Archease is a small protein best known as a helper in RNA ligation, and the target here was a bacterial version. The site addressed by the binder, an antibody Fv, spanned an exposed loop, the neighboring strands and nearby helical residues.

The target sequence was: MTAGFEILDHTADIGVRAWGRTPEEMFEHAVRALFHLMYDPATIAPRLAREVEVHAEGYEYLLVDLFNEILYLFDAEKLAFGDVTILELSPERARIRLVGEPFDPSRHEGRIYVKAATLHQLKVEKRDGLWMGEVYLDI

The starting antibody was: VH: QVQLVQSGAEVKKPGASVKVSCKAFGYTFTLDVMHWVRQAPGQGLEWVGWIYPRNGRTKYAQKFQGRVTMTRDTSISTAYMELSRLRSDDTAVYYCARGDAYDDNSILDVWGQGTMVTVSS VL: DIQMTQSPSSVSASVGDRVTIACRASQDIDKYLNWYQQRPGKAPQLLIYAADNLESGVPSRFSGSGSGTDFTLTINSLQPEDFATYYCQQGYTDATTFGGGTKLEIK

This is the structural model for those sequences.
Amino acid sequence: MTAGFEILDHTADIGVRAWGRTPEEMFEHAVRALFHLMYDPATIAPRLAREVEVHAEGYEYLLVDLFNEILYLFDAEKLAFGDVTILELSPERARIRLVGEPFDPSRHEGRIYVKAATLHQLKVEKRDGLWMGEVYLDI
Amino acid sequence: QVQLVQSGAEVKKPGASVKVSCKAFGYTFTLDVMHWVRQAPGQGLEWVGWIYPRNGRTKYAQKFQGRVTMTRDTSISTAYMELSRLRSDDTAVYYCARGDAYDDNSILDVWGQGTMVTVSS
Amino acid sequence: DIQMTQSPSSVSASVGDRVTIACRASQDIDKYLNWYQQRPGKAPQLLIYAADNLESGVPSRFSGSGSGTDFTLTINSLQPEDFATYYCQQGYTDATTFGGGTKLEIK
Repeated sequence: MTAGFEILDHTADIGVRAWGRTPEEMFEHAVRALFHLMYDPATIAPRLAREVEVHAEGYEYLLVDLFNEILYLFDAEKLAFGDVTILELSPERARIRLVGEPFDPSRHEGRIYVKAATLHQLKVEKRDGLWMGEVYLDI
Repeated sequence: QVQLVQSGAEVKKPGASVKVSCKAFGYTFTLDVMHWVRQAPGQGLEWVGWIYPRNGRTKYAQKFQGRVTMTRDTSISTAYMELSRLRSDDTAVYYCARGDAYDDNSILDVWGQGTMVTVSS
Repeated sequence: DIQMTQSPSSVSASVGDRVTIACRASQDIDKYLNWYQQRPGKAPQLLIYAADNLESGVPSRFSGSGSGTDFTLTINSLQPEDFATYYCQQGYTDATTFGGGTKLEIK
């Protein structure tokens, strides 16, 4: 029961750090951290779902690609998410299910505008029995 | 095959509570919202609320706020709706229905058989 | 809450007739309108979703149209099994709502 996340807040840089006993738990908490940065996930109703699948070489690139897909869904399709499920995860492939609703400024409060997830100091490692991931964001 | 099976009919007196169950088969119970909808005799469909089984979050129609509680037990894929302080106008068939989340639309694609709740003095 | 208004509340028709049922939303709901059929003594069944998409197994004599606030369900060449009550439902918000229903009776 040690999975979680925290926000990395430096002068010009914002990022997330997430951890879990499995890569799946770490990925889930990393995505939840991104939601918390963008809006209040507790206000996003479970009205619709999207599945996202990405392919890359290694967990680090998978995590960045997932983040950028979520950002695309917010920017282009105006979709906000309050829940995530990791459906399938290997070092080469991630498939997730996002649950939420269209973002409505009259009901939802936007927080930080995130332009992209970056490769800057991108890291996924196993440390002290926990999987840990760090992703920095372009705001 | 996807199926929702509800508990049997109930007869209650005014002021009592009723708890209706809805057991899900044939899909992953935690992935879809479960709605509750009621229908008084000879009347239309009335939405009561939903529960999201993955985390237990709920939303209730304003008219039921404070009298309805929706819960679930994920180990047996079962959703529950409890309605308290029953009145005679709560007499209705109560349905559970799966909210299949298709692109930007809340669809109730699978329905239970219904549970008749009769409230009479 | 978004109010859904159906008309007519009932209609009498004969086998082979064409019937149209209207549903109006109190605000723009895009195409997020679903139709259900309820036969006497049975639970509702999904018929059409997102205004104009037939659910699997629904006969092609059923069709839906509309967007925004005004929607129509059309049944071409009524069959005996089509005598039922029809409901519209908005899937636009997480607090979904139903129309009052349209009872289709045999003449």

Residues are numbered sequentially along each chain, not by an antibody convention. All structures and changes in binding were computed, and none was checked by experiment. Each candidate was built on, and compared with, the best design so far, called the parent.

The first candidate combined heavy-chain Ala101Phe with light-chain Gly91Asp. The alanine, in CDR-H3, rested against target Leu48, while the glycine, in CDR-L3, only grazed target Arg47. The pair was predicted to boost binding greatly, and both substitutions were carried forward. The phenylalanine spread across target Pro46, Arg47, Leu48, Ala49 and Val99, and the aspartate's backbone hydrogen-bonded to Arg47. Covering this largely nonpolar patch probably helped, though neither substitution was tested alone.

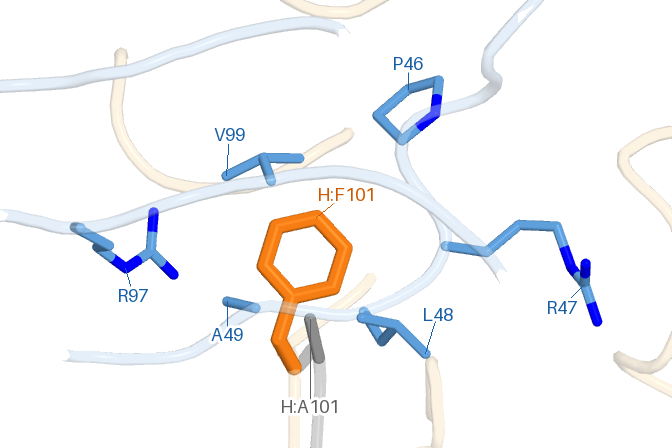
Heavy-chain Ala101Phe is shown with the old side chain in gray, the new one in orange and target residues, including Pro46, Leu48 and Val99, in blue. Only one of the repeated predictions is pictured each time, with dashes for its possible hydrogen bonds; the text follows the consensus of the predictions, so the two can differ.

In CDR-H2, heavy-chain Tyr52Leu was paired with Arg57Trp. The tyrosine lay against target Pro46 and Asp83, hydrogen-bonding to the latter, and the arginine bonded to the backbone of target Ala42 and Ile44. This candidate severely underperformed the parent in silico. It could not be placed reliably on the target, so its contacts offered no explanation.

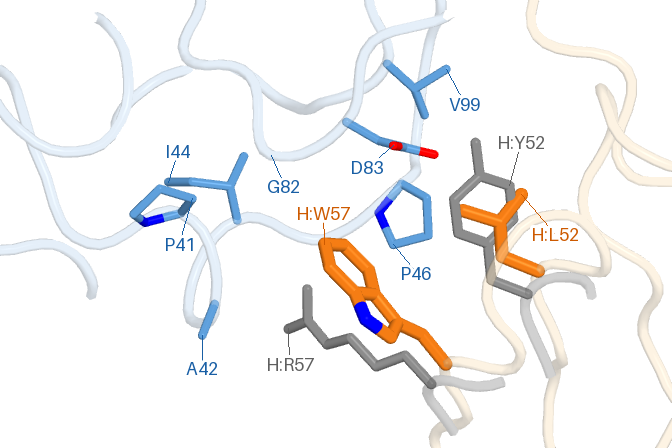
Heavy-chain Tyr52Leu and Arg57Trp are shown near target Ala42, Ile44, Pro46 and Asp83.

Next came heavy-chain Arg54Ser and Phe101Val. Arg54, in CDR-H2, formed salt bridges with target Glu28 and Asp83 and hydrogen bonds with Thr85 and the Val84 backbone, despite lying near the target's positive Arg32. Phe101 covered the patch around target Leu48. The predicted effect was negative. Serine managed only a hydrogen bond to target Asp83, and valine a backbone bond to target Ala49. Both smaller residues gave up contacts, so either could have been responsible.

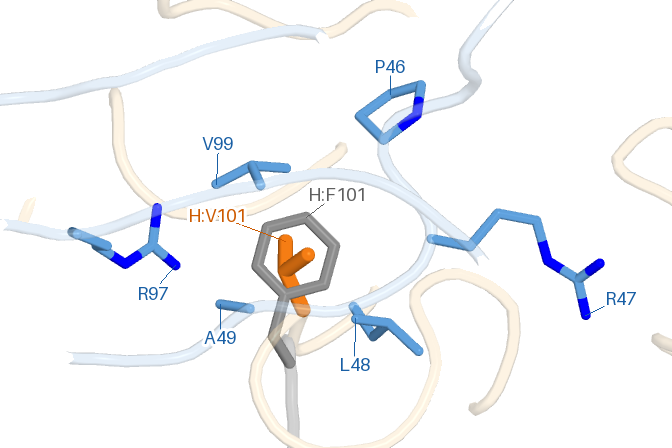
Heavy-chain Phe101Val is shown beside target Pro46 through Ala49 and Val99.

Heavy-chain Arg54Leu changed only the arginine that bridged target Glu28 and Asp83. It was computed to be highly unfavorable. Leucine merely leaned on Asp83, which exchanged its hydrogen bond with heavy-chain Tyr52 for one with heavy-chain Asn55. A hydrocarbon side chain has neither charge nor hydrogen-bond donors, which likely made it a poor partner for this acidic spot.

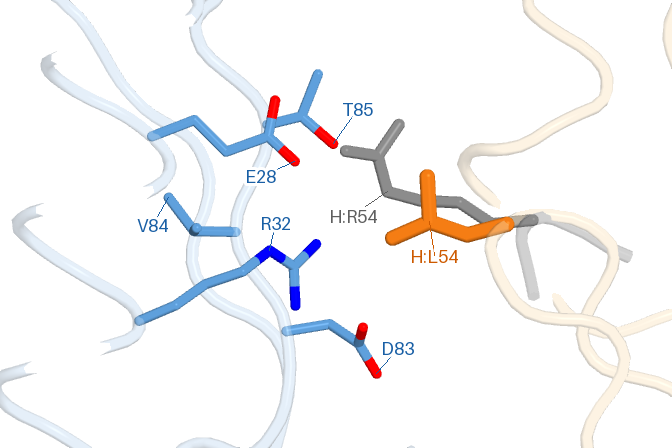
Heavy-chain Arg54Leu is shown among target Glu28, Arg32, Asp83, Val84 and Thr85.

Another candidate joined heavy-chain Arg54His, in the same polar network, to light-chain Tyr92Gln, where the tyrosine's backbone bonded to target Arg47. Together they were predicted to diminish binding sharply. No trustworthy model of the complex emerged. Histidine is shorter than arginine and usually neutral, so lost salt bridges were one plausible cause.

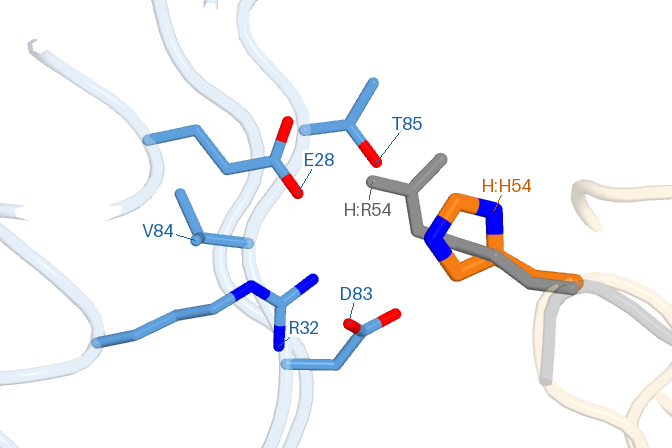
Heavy-chain Arg54His is shown with target Glu28, Asp83 and Thr85.

Light-chain Thr93Ser and Asp94Asn altered CDR-L3, where the threonine brushed target Arg47 and the aspartate sat against target Ala45. The predicted effect was strongly negative. Both new residues kept those contacts, which left the result unexplained. Removing a negative charge near target Arg47 and Arg107 may have mattered.

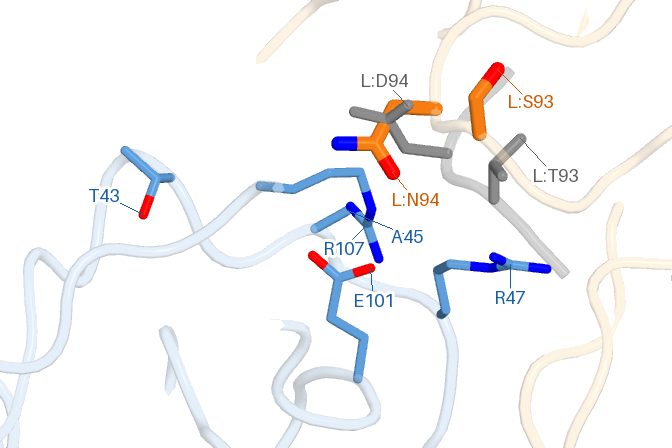
Light-chain Thr93Ser and Asp94Asn are shown near target Ala45, Arg47 and Arg107.

Heavy-chain Tyr52Phe removed the hydroxyl from the tyrosine bonded to target Asp83, while heavy-chain Phe101Val shrank the residue covering the Leu48 patch. The combination underperformed in silico. Phe52 touched target Pro46, Asp83 and Val99 without the hydrogen bond, and Val101 again traded broad packing for a backbone bond to target Ala49. Either loss could have contributed.

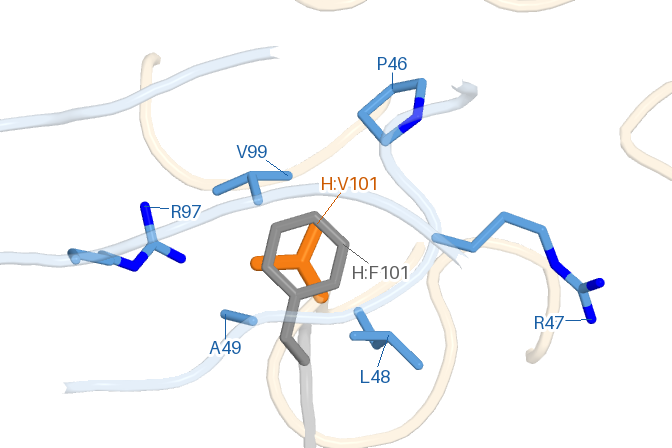
Heavy-chain Phe101Val is shown against target Pro46, Leu48, Ala49 and Val99.

Heavy-chain Arg54Tyr was tried with light-chain Tyr92Phe, replacing the partner of target Glu28 and Asp83 and a residue whose backbone held target Arg47. The pair was computed to be very unfavorable. Light-chain Phe92 preserved the backbone bond. Heavy-chain Tyr54 hydrogen-bonded to target Glu28, Arg32 and the Val84 backbone, but could not form salt bridges. The missing charge seemed the likelier cause, even though heavy-chain Arg57 now paired with target Asp83.

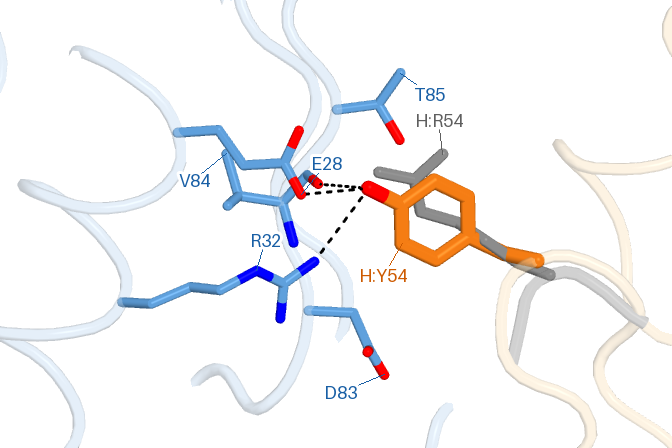
Heavy-chain Arg54Tyr is shown with target Glu28, Arg32, Asp83 and Val84.

Heavy-chain Tyr52Val and Asp103Pro replaced the ring lying on target Pro46 and Asp83 and a CDR-H3 residue that skimmed target Leu48 and Ala49. Predicted binding diminished greatly, and the antibody's position on the target was uncertain. Valine may have been too short to stand in for the ring, or proline may have distorted the loop.

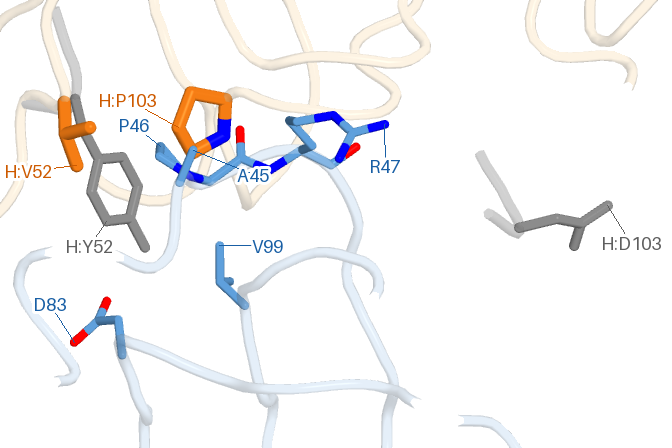
Heavy-chain Tyr52Val and Asp103Pro are overlaid on the parent's pose, near target Pro46, Arg47 and Asp83.

Heavy-chain Tyr52Met changed that same neighbor of target Pro46 and Asp83 on its own. In silico, it underperformed by a wide margin. Methionine touched both residues but made no hydrogen bond, and light-chain Asp91 lost its backbone bond to target Arg47. Since the candidate carrying Phe52 had suffered less, the rigid aromatic ring probably mattered in its own right.

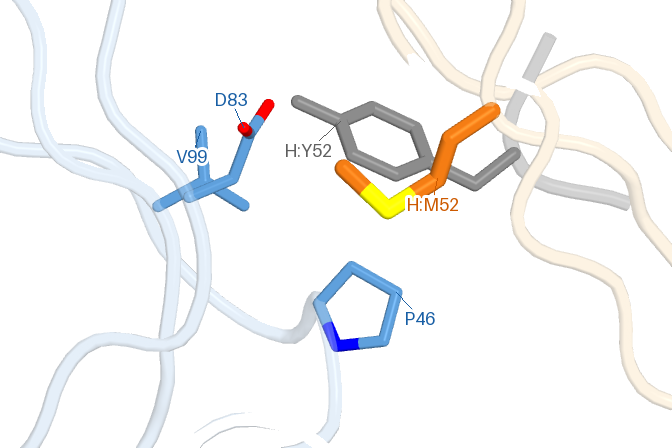
Heavy-chain Tyr52Met is shown beside target Pro46, Asp83 and Val99.

In CDR-H3, heavy-chain Asp104Trp replaced the salt-bridge partner of target Arg50. The substitution was computed to be unfavorable. Tryptophan settled against target Leu48 and Pro102, but the nonpolar contact apparently did not repay the lost charge pair.

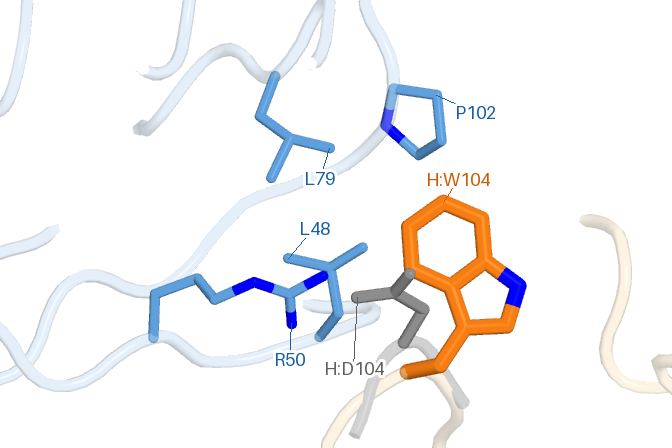
Heavy-chain Asp104Trp is shown with target Leu48, Arg50 and Pro102.

In CDR-H1, heavy-chain Asp32Pro replaced an aspartate paired with target Arg97. Its predicted effect was negative. Proline made no lasting target contact, and heavy-chain Leu31, Arg54 and Phe101 lost interactions with target Arg97, Glu28 and Pro46, respectively. Although CDR-H3 gained polar contacts, these scattered losses suggested that proline had shifted the fit beyond its own position.

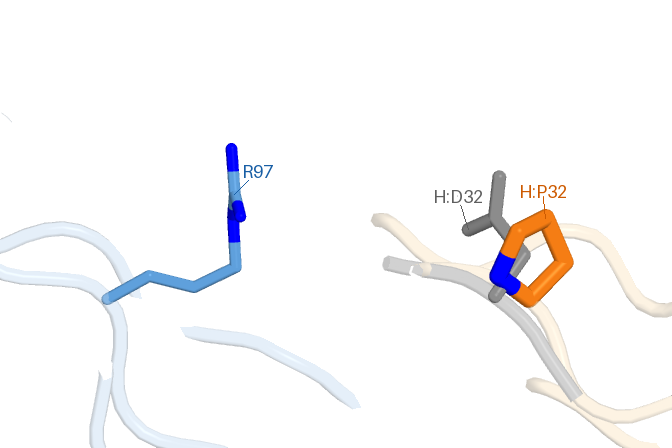
Heavy-chain Asp32Pro is shown next to target Arg97.

Heavy-chain Asp104Arg reversed the charge facing target Arg50, and light-chain Thr93Glu added an acid at a position just touching target Arg47. This candidate underperformed the parent in silico. The glutamate stayed peripheral, while the new arginine sat close to Arg50. Repulsion in place of a salt bridge was the likely cost.

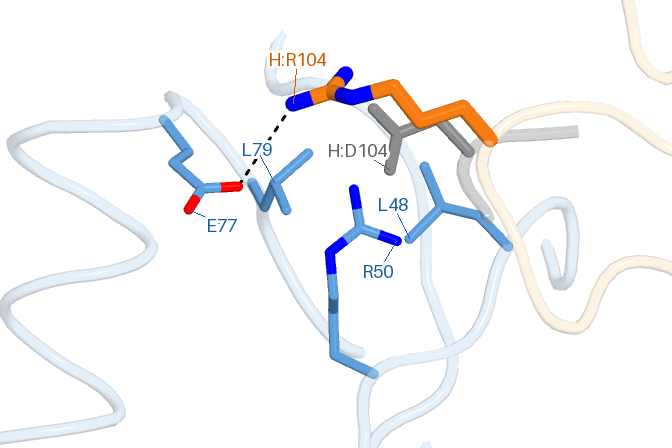
Heavy-chain Asp104Arg is shown near target Leu48, Arg50 and Glu77.

Light-chain Tyr32Phe, in CDR-L1, came with light-chain Thr93Ile. The old residues made only glancing contact with target Pro102 and Arg47, respectively. The predicted effect was positive, and this candidate became the parent. Phe32 lightly touched target Arg47, while Ile93 lay against target Arg107. Arginine's hydrocarbon stem can accommodate a nonpolar neighbor, which may explain the gain, although the two substitutions were not separated.

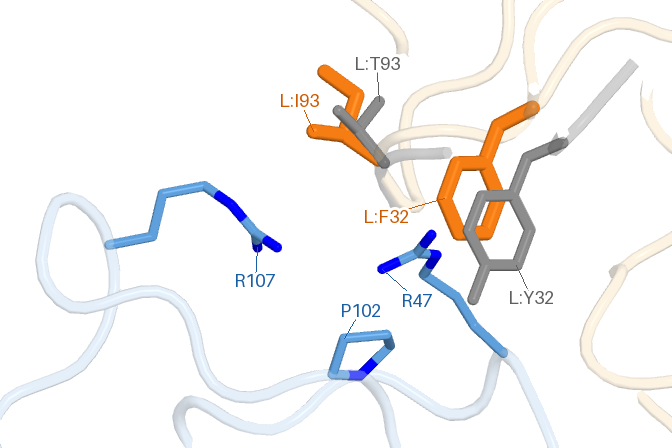
Light-chain Tyr32Phe and Thr93Ile are shown with target Arg47, Pro102 and Arg107.

Heavy-chain Leu31Phe enlarged a CDR-H1 residue that rested on target Arg97 and bonded to it through the backbone. It was predicted to boost binding and was carried forward. Phenylalanine kept those interactions and also reached target Leu87, so extra hydrophobic contact was the probable benefit.

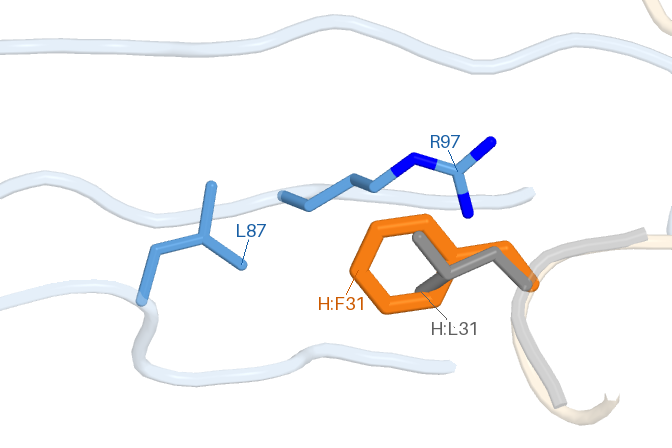
Heavy-chain Leu31Phe is shown beside target Leu87 and Arg97.

Heavy-chain Trp50Asp and Phe101Trp changed two rings that met target Pro46, the second also covering Arg47 through Ala49 and Val99. The combination was computed to be strongly unfavorable, and no dependable binding arrangement was found. Aspartate may have been a poor match for the nonpolar proline, or tryptophan too bulky for the patch.

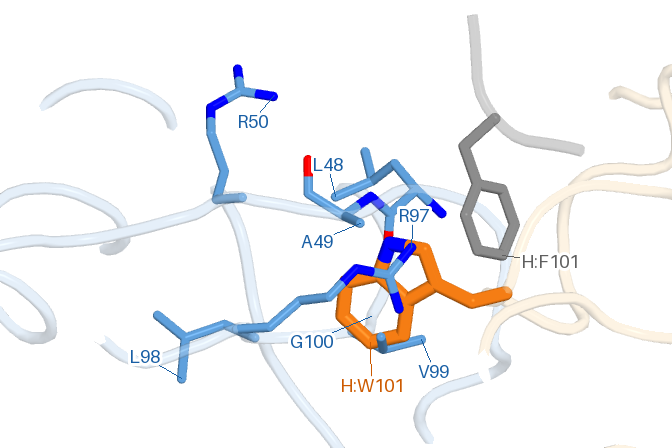
Heavy-chain Phe101Trp is overlaid on the parent's pose, near target Leu48, Ala49 and Val99.

The best design overall carried heavy-chain Leu31Phe and Ala101Phe with light-chain Tyr32Phe, Gly91Asp and Thr93Ile, and it far outperformed the starting antibody in silico. Its sequence was: VH: QVQLVQSGAEVKKPGASVKVSCKAFGYTFTFDVMHWVRQAPGQGLEWVGWIYPRNGRTKYAQKFQGRVTMTRDTSISTAYMELSRLRSDDTAVYYCARGDFYDDNSILDVWGQGTMVTVSS VL: DIQMTQSPSSVSASVGDRVTIACRASQDIDKFLNWYQQRPGKAPQLLIYAADNLESGVPSRFSGSGSGTDFTLTINSLQPEDFATYYCQQDYIDATTFGGGTKLEIK

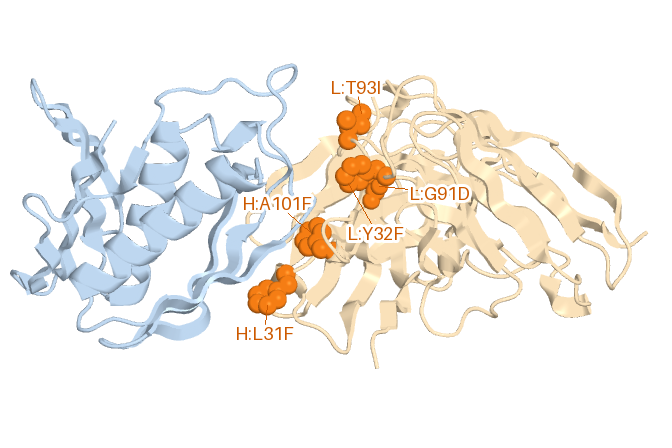
The whole complex is shown with the target in pale blue, the antibody in pale orange and the substituted side chains as orange spheres.

Taken together, the predictions favored aromatic packing on the target's loop, flanked by complementary charges. Heavy-chain Trp50, Tyr52 and Phe101 surrounded target Pro46. Heavy-chain position 54 called for arginine to reach target Glu28 and Asp83, and position 104 for an acid opposite target Arg50. Light-chain positions 91 and 92 held target Arg47 through their backbones. At the edges, the favored designs set nonpolar side chains, heavy-chain Phe31 and light-chain Ile93, against target Leu87 and Arg107.

The predictions argued against giving up those salt bridges, even for new packing or hydrogen bonds, and against a nonaromatic residue at heavy-chain position 52 or proline at heavy-chain position 32. Replacing heavy-chain Trp50 or Phe101, or neutralizing light-chain Asp94, also looked best avoided, though that evidence came only from paired substitutions.